# Mutating a nanobody against a class E sortase

The target was a class E sortase from Actinomadura.

Target sequence: MQLRQLLAGAAAGVLGWAGLAAPVDAAAAPALAASVTARPGPGARARQRVELIIPRLRLDGRVREGVSESNLKRGVGHYPGTARPGQVGNAVFLGHRTTGAAPFGDLEELTRDDPVVLVSGNRRYVYRVTGTKIILPGDRRVLAPVPMEPGRAATEGWVTLVTCYPRGFDSHRFVVFAHLDH

Starting nanobody (the binder), numbered sequentially along the chain: QVQLVESGGGLAKPGGSLRLSCVATGTIFRAIFKGWYRQAPGKDRELVAEITWGGNTNYADSVKGRFTISRDDAKNAVYLQMSDLKSEDTAVYYCNILDSPISERTTELYEYWGQGTRVTVSS

A model of the two together, with the target as the first chain:
Amino acid sequence: MQLRQLLAGAAAGVLGWAGLAAPVDAAAAPALAASVTARPGPGARARQRVELIIPRLRLDGRVREGVSESNLKRGVGHYPGTARPGQVGNAVFLGHRTTGAAPFGDLEELTRDDPVVLVSGNRRYVYRVTGTKIILPGDRRVLAPVPMEPGRAATEGWVTLVTCYPRGFDSHRFVVFAHLDH
Amino acid sequence: QVQLVESGGGLAKPGGSLRLSCVATGTIFRAIFKGWYRQAPGKDRELVAEITWGGNTNYADSVKGRFTISRDDAKNAVYLQMSDLKSEDTAVYYCNILDSPISERTTELYEYWGQGTRVTVSS
């Protein structure tokens, strides 16, 4: 089973099926359009390059806005509409496990308190892993402002990292949660 | 015990050039950042340039196109080539390294700072 696409949008009731692997998970024109039309609000967000650094994984990669197939082939994608680095809320990042750049190939190696670092502009944001979970594709709770707790207002910064599970399959998603370190 | 040794500061005229060097003594495991900050009198310390272990670079807007960061991993060194210097570049420049040891037993990040090297740009 492939992760089908997770699409952003205020009325994004089409959160079915966004996959982290295979063309189908980014096949919808909205995913490509979100990659093209997912303009950040006016101002600072559009001008900042984002980089994700995860020392345990030996990962240091550019983050691209949007989860289109072309972005995920090249590396890590930021799920549109989720929080930005350092903001209160949940910044959600997708990466392939076995295809393309495969930045999240070893995501399971992350354990509690491992650093997950986001660089945006001239600022460094250090998050610490709080836990992991295996979910089914299309579990929209992963996008909530407090991960897995829809309806709760966020008061702190979160990062959520998502990839396919188990290795060689896409029937599930392996998810890592990290909390902004003070 | 890690220490960062900066050199290459000094006096320059507007439009001139300087090259700052920073060499780490001791063991650096995996520097996820190497870079330069500066602090002018009466101002907060600000990022000038940084390079990540993957080779990506970031620059302050005020120095883009004039300054170039580079590194030599074999020497545990980071360099700042400063060109087209301006009076507003006058500051103490500090080397900074954020190290992340490769170990299953530690999640710590170790941040190191140099003592600073003064750059003065004046006519």

All structures and binding outcomes here came from computation, and none was measured.

## Round 1: T52R + L109V

In CDR2, binder Thr52 hydrogen-bonded to target Glu51 and Asp60 and lay against Ile53. In CDR3, Leu109 rested on target Pro115 and Val126.

Introducing T52R + L109V was predicted to weaken binding greatly, so the starting design remained the parent, the best design so far. The variant could not be placed reliably on the target, and neither mutation could be blamed individually.

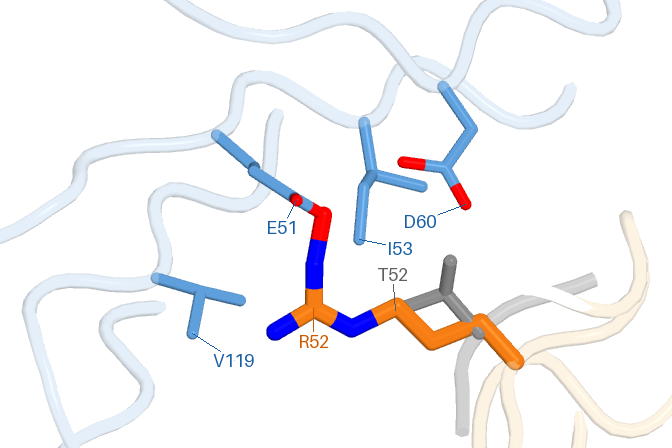
T52R, with the old side chain in gray, the new in orange, and target Glu51, Ile53, Asp60 and Val119 in blue. These views use one predicted model apiece and draw its polar contacts as dashes; the text counts only contacts that most of the models share.

## Round 2: T106K + L109V

Binder Thr106, in CDR3, made a backbone hydrogen bond to target Arg56, while Leu109 covered target Pro115 and Val126.

The modelled complex bearing T106K + L109V was much looser than the parent's, with an uncertain geometry, and was dropped. Both rounds so far shared L109V, hinting that valine was too short for that nonpolar patch.

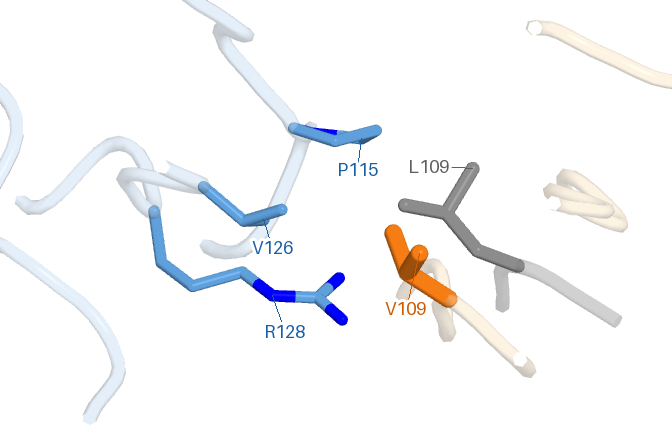
L109V near target Pro115, Val126 and Arg128.

## Round 3: W53F + E108H

Binder Trp53, in CDR2, lay across target strand residues Arg58, Leu59 and Asp60. Glu108, in CDR3, had no lasting contact.

Carrying W53F + E108H, the binder was predicted to interact far more strongly, and it became the parent. Phe53 stayed against target Arg58 and made a backbone hydrogen bond to Asp60, while His108 found no stable partner. The smaller ring may have fitted better, or removing a negative charge near target Asp113 and Asp114 may have helped.

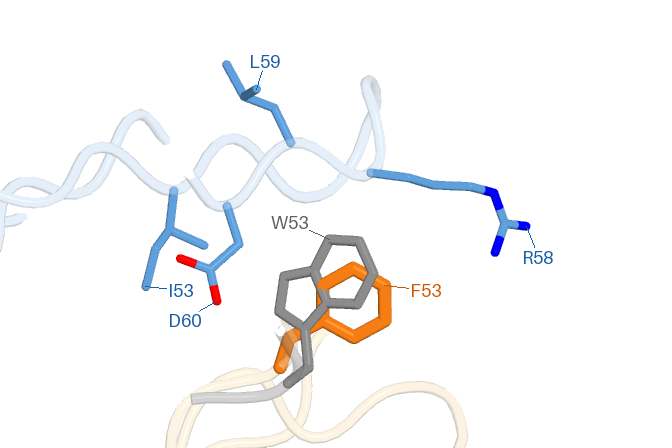
W53F near target Ile53, Arg58, Leu59 and Asp60.

## Round 4: G54T + S103N + T107G

Binder Gly54 and Ser103 made backbone hydrogen bonds to target Asp60 and Arg56, respectively. Thr107 sat against target Asp113 and Asp114, hydrogen-bonding with Asp113 and Arg128.

With G54T + S103N + T107G introduced, predicted binding fell sharply and the parent was retained. No dependable binding geometry emerged. Glycine changes can alter a loop's preferred shape, but the cause remained unresolved.

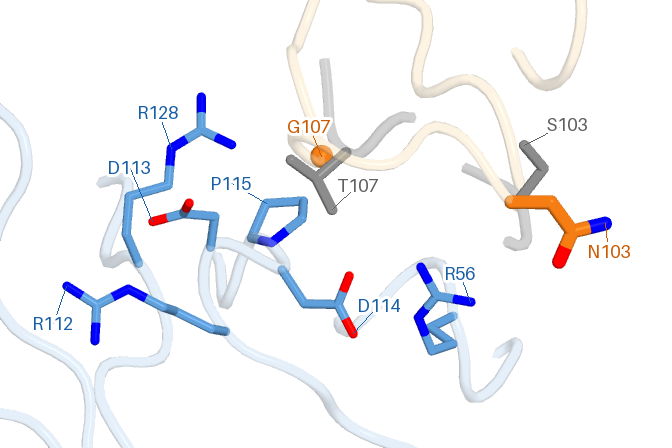
T107G and S103N, with target Arg56, Asp113, Asp114 and Arg128.

## Round 5: N58K + T107G

Binder Asn58, in CDR2, hydrogen-bonded to target Arg49, and Thr107 touched target Asp113, Asp114 and Arg128.

The complex bearing N58K + T107G was computed to be far looser, and the pair was discarded. Its structure was uncertain, though lysine plausibly brought an unwelcome positive charge toward target Arg49.

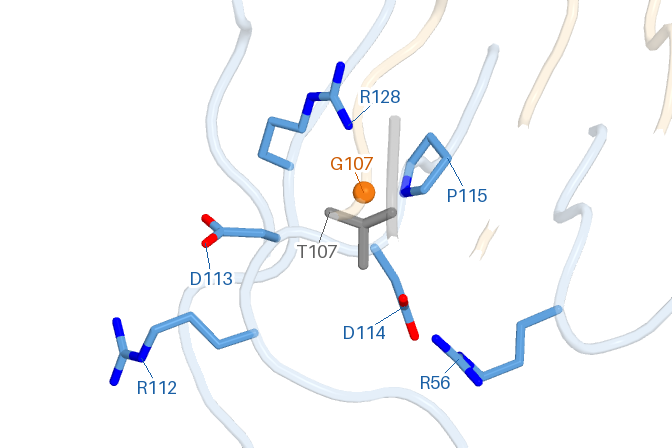
T107G near target Arg112, Asp113, Asp114 and Arg128.

## Round 6: G54T + I102L + T106K

Binder Gly54 bonded through its backbone to target Asp60. Ile102, in CDR3, nestled against target Pro55, Arg56 and Pro115, whereas Thr106 only grazed Arg56.

Carrying G54T + I102L + T106K, the binder formed a much weaker predicted interaction, so the parent stood. Without a trustworthy model of the complex, contacts offered no explanation.

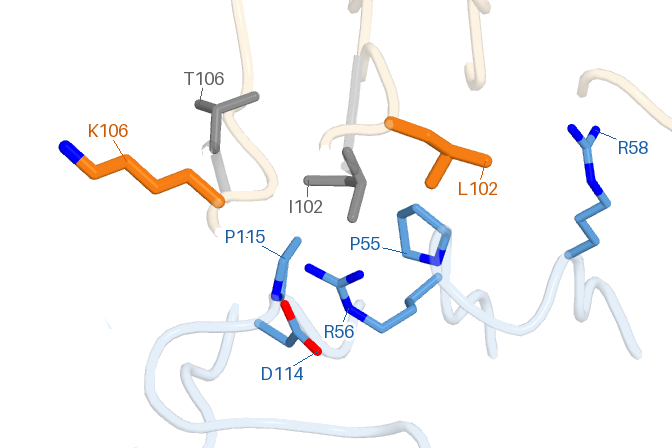
I102L and T106K, with target Pro55, Arg56, Asp114 and Pro115.

## Round 7: F33Y + N56H

Binder Phe33, in CDR1, covered a target surface formed by Ile53, Val117, Val119 and Arg124. Asn56, in CDR2, hydrogen-bonded to target Glu51.

Introducing F33Y + N56H was expected to weaken binding severely, and neither was kept. The binder's placement was unclear. Tyrosine may have buried a hydroxyl in a largely nonpolar site, or histidine may have fitted poorly beside target Glu51.

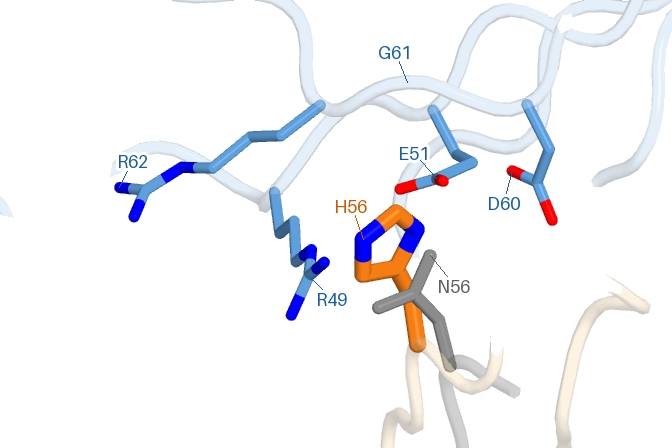
N56H near target Arg49, Glu51 and Asp60.

## Round 8: I102T + L109Y

Binder Ile102 contacted target Pro55, Arg56 and Pro115, and Leu109 shared Pro115 while also reaching Val126.

The predicted complex bearing I102T + L109Y was much looser and poorly defined, leaving the parent unchanged. Both mutations put hydroxyl groups where hydrocarbon had met target prolines, a possible cost.

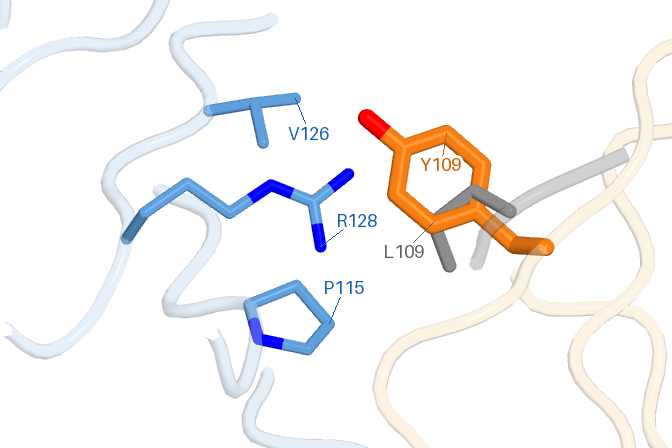
L109Y laid onto the parent's pose, with target Pro115, Val126 and Arg128.

## Round 9: F33Y + S103R

Binder Phe33 rested on target Ile53, Val117, Val119 and Arg124. Ser103 made a backbone hydrogen bond to target Arg56.

Carrying F33Y + S103R, the binder had a far weaker computed interaction and was set aside. No convincing arrangement was found. Suspicion of the tyrosine hydroxyl grew, although the new arginine could also have repelled target Arg56.

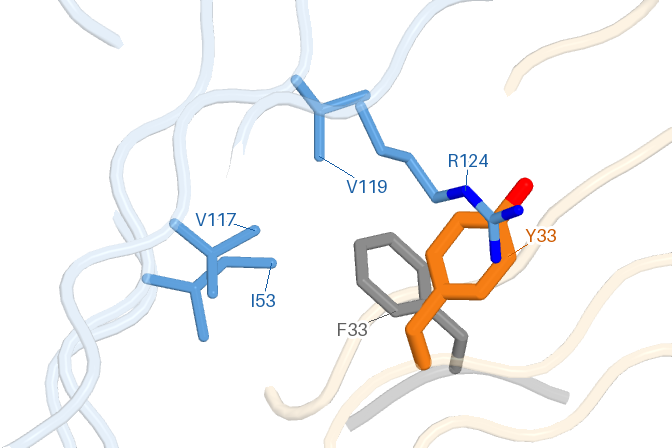
F33Y near target Ile53, Val117, Val119 and Arg124.

## Round 10: T52R + G54T + I102L

Binder Thr52 hydrogen-bonded to target Glu51 and Asp60, Gly54 bonded through its backbone to Asp60, and Ile102 touched target Pro55, Arg56 and Pro115.

Introducing T52R + G54T + I102L improved predicted binding, giving a new parent. Arg52 formed salt bridges with target Glu51 and Asp60, Thr54 hydrogen-bonded to Asp60, and Leu102 kept Pro55 and Arg56. Binder Asn56 shifted from target Glu51 to Asp60, Asn58 reached the backbone of target Gly121, and binder Glu50 lost its salt bridge with target Arg124.

Charge pairing probably outweighed the losses. Each mutation had appeared in a rejected variant, so their effects evidently depended on their companions.

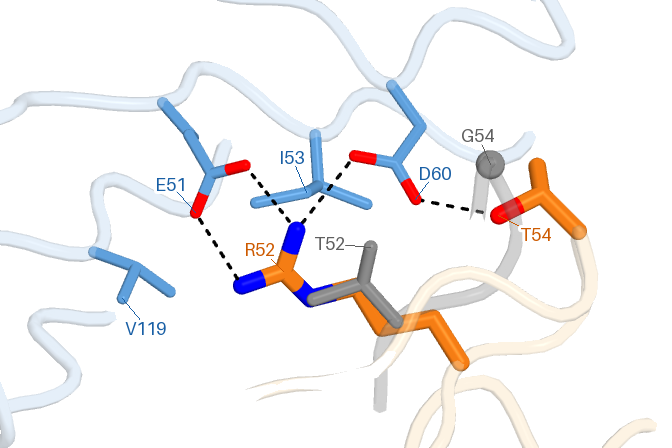
T52R and G54T, with target Glu51, Ile53, Asp60 and Val119.

## Round 11: F53Y + T107V + L109F

Binder Phe53 now lay on target Ile53, Pro55 and Arg58. Thr107 hydrogen-bonded with target Arg56, Asp114 and Arg128, and Leu109 touched target Pro115 and Arg128.

The complex bearing F53Y + T107V + L109F was predicted to be far looser, and the parent stayed. Its geometry was unreliable. Valine may have suited the charged surroundings poorly, or the bulkier side chains may have crowded the interface.

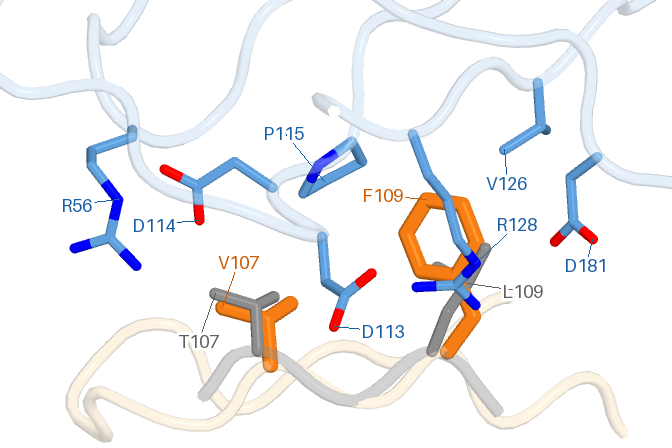
T107V and L109F, with target Arg56, Asp114, Pro115 and Arg128.

## Round 12: T106K + T107G

Binder Thr106 had no persistent contact, while Thr107 leaned on target Asp113 and Asp114 and hydrogen-bonded with Arg56, Asp114 and Arg128.

Carrying T106K + T107G, the binder formed a stronger predicted interaction and became the parent. Lys106 made a salt bridge with target Asp113 and a backbone hydrogen bond to Arg56. Gly107's backbone bonded to target Asp114 and the backbone of Arg112. Binder Arg105 gained a backbone hydrogen bond to target Thr111, while Leu102 left target Pro55.

Glycine perhaps let the loop settle where lysine could reach the acid. Neither mutation had succeeded in earlier combinations without the other.

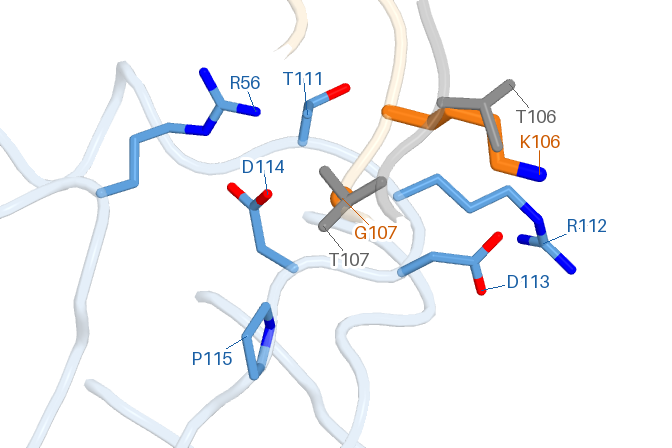
T107G and T106K, with target Arg56, Arg112, Asp113 and Asp114.

## Round 13: R52T + K106T + H108E

These mutations restored starting residues. Binder Arg52 paired with target Glu51 and Asp60, Lys106 paired with target Asp113, and His108 brushed target Asp113, Pro115 and Arg128.

Introducing R52T + K106T + H108E greatly weakened predicted binding, so the parent was kept. Thr52 only hydrogen-bonded to target Asp60, Thr106 and Glu108 scarcely reached the target, and binder Arg30 moved near the like-charged target Arg58. The lost salt bridges were the likeliest cause, though their contributions were not separated.

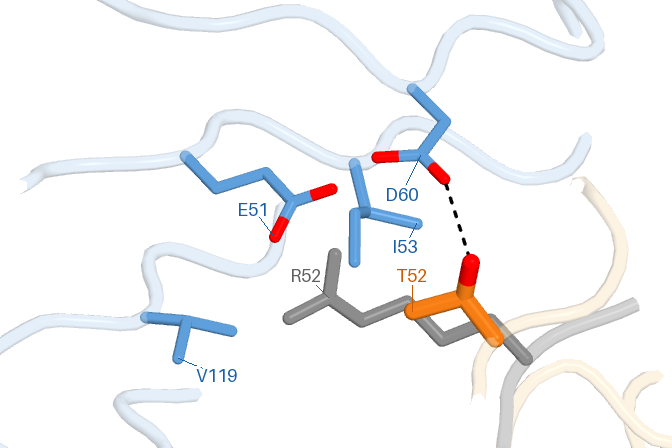
R52T near target Glu51, Ile53, Asp60 and Val119.

## Round 14: F33L + L98F

Binder Phe33 covered target Ile53, Val117, Val119 and Arg124, and Leu98, in CDR3, also leaned on Arg124.

The computed complex bearing F33L + L98F was much looser, lacked a well-defined structure, and was rejected. Leucine may have underfilled the site at position 33, with a ring at 98 unable to compensate.

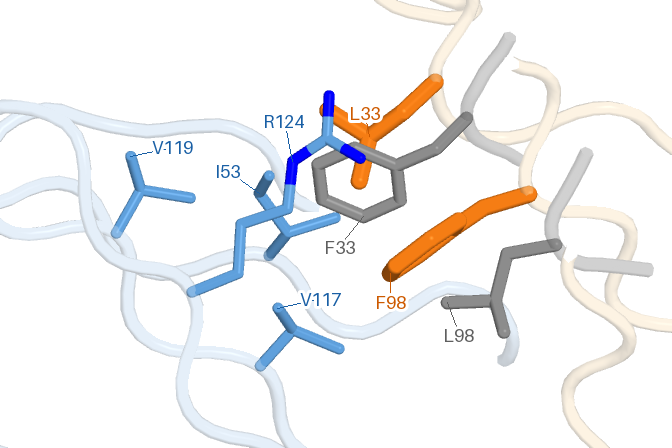
F33L and L98F, with target Ile53, Val117, Val119 and Arg124.

## Round 15: F53V + H108W

Binder Phe53 lay against target Ile53, Pro55 and Arg58, while His108 lightly touched target Asp113, Pro115 and Arg128.

Carrying F53V + H108W, the binder was predicted to interact far more weakly and did not replace the parent. Val53 held no consistent contact, and Trp108 merely skimmed target Arg128. Binder Leu102 and Arg105 also lost contacts. Valine was probably too short to stand in for the ring.

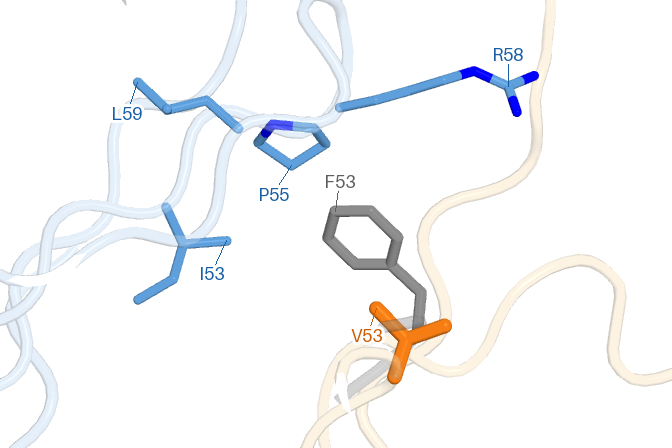
F53V near target Ile53, Pro55, Arg58 and Leu59.

## Round 16: L98I + L109K

Binder Leu98 rested on target Arg124, and Leu109 on target Pro115 and Arg128.

Introducing L98I + L109K was predicted to weaken binding substantially, and the parent remained. Ile98 still touched target Arg124, but Lys109 disengaged. Binder Phe33 lost target Ile53, and Ser103 and Arg105 lost backbone hydrogen bonds. A positive charge beside target Arg128 likely unsettled CDR3.

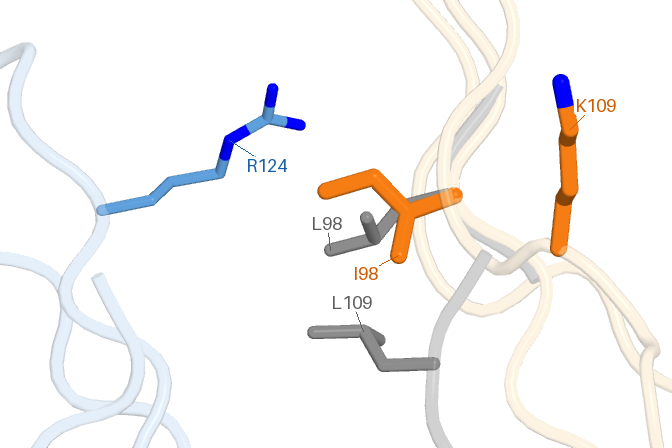
L109K and L98I, with target Arg124 and the parent laid onto the new pose.

## The resulting design

The best design came from round 12 and carried T52R + W53F + G54T + I102L + T106K + T107G + E108H. Its predicted binding was far better than the starting nanobody's, and its interface was modelled with confidence.

Final sequence: QVQLVESGGGLAKPGGSLRLSCVATGTIFRAIFKGWYRQAPGKDRELVAEIRFTGNTNYADSVKGRFTISRDDAKNAVYLQMSDLKSEDTAVYYCNILDSPLSERKGHLYEYWGQGTRVTVSS

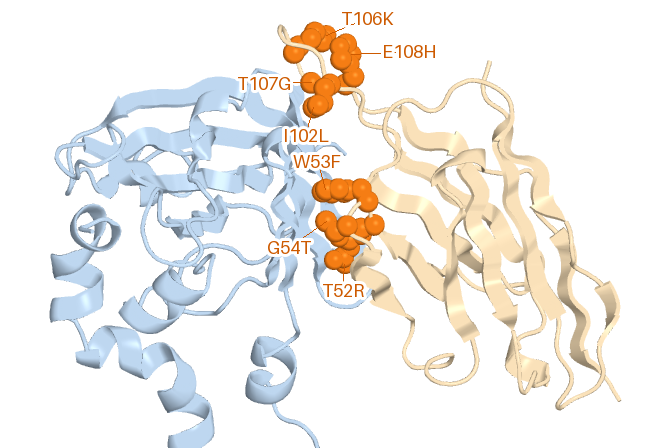
The final complex, with the target pale blue, the binder pale orange and the mutated side chains as orange spheres.

## What the predictions favored

The predictions favored positive charge opposite the target's acids: binder Arg52 at target Glu51 and Asp60, supported by polar Thr54 and Asn56, and binder Lys106 at target Asp113, with glycine at 107. Binder Asn96 and Glu111 supplied polar partners for target Arg124.

Elsewhere they favored nonpolar side chains of the right size: binder Phe33 on target Ile53, Val117 and Val119, binder Phe53 on target Ile53, Pro55 and Arg58, and binder Leu109 on target Pro115 and Arg128.

They argued against tyrosine or leucine at binder position 33, valine or tyrosine at 53, larger residues at 103, and every tested replacement of Leu109. Lysine or arginine facing the target's arginines also fared poorly. Because no mutation was tested alone, these preferences remained inferences, and several mutations rejected in one combination were favored in another.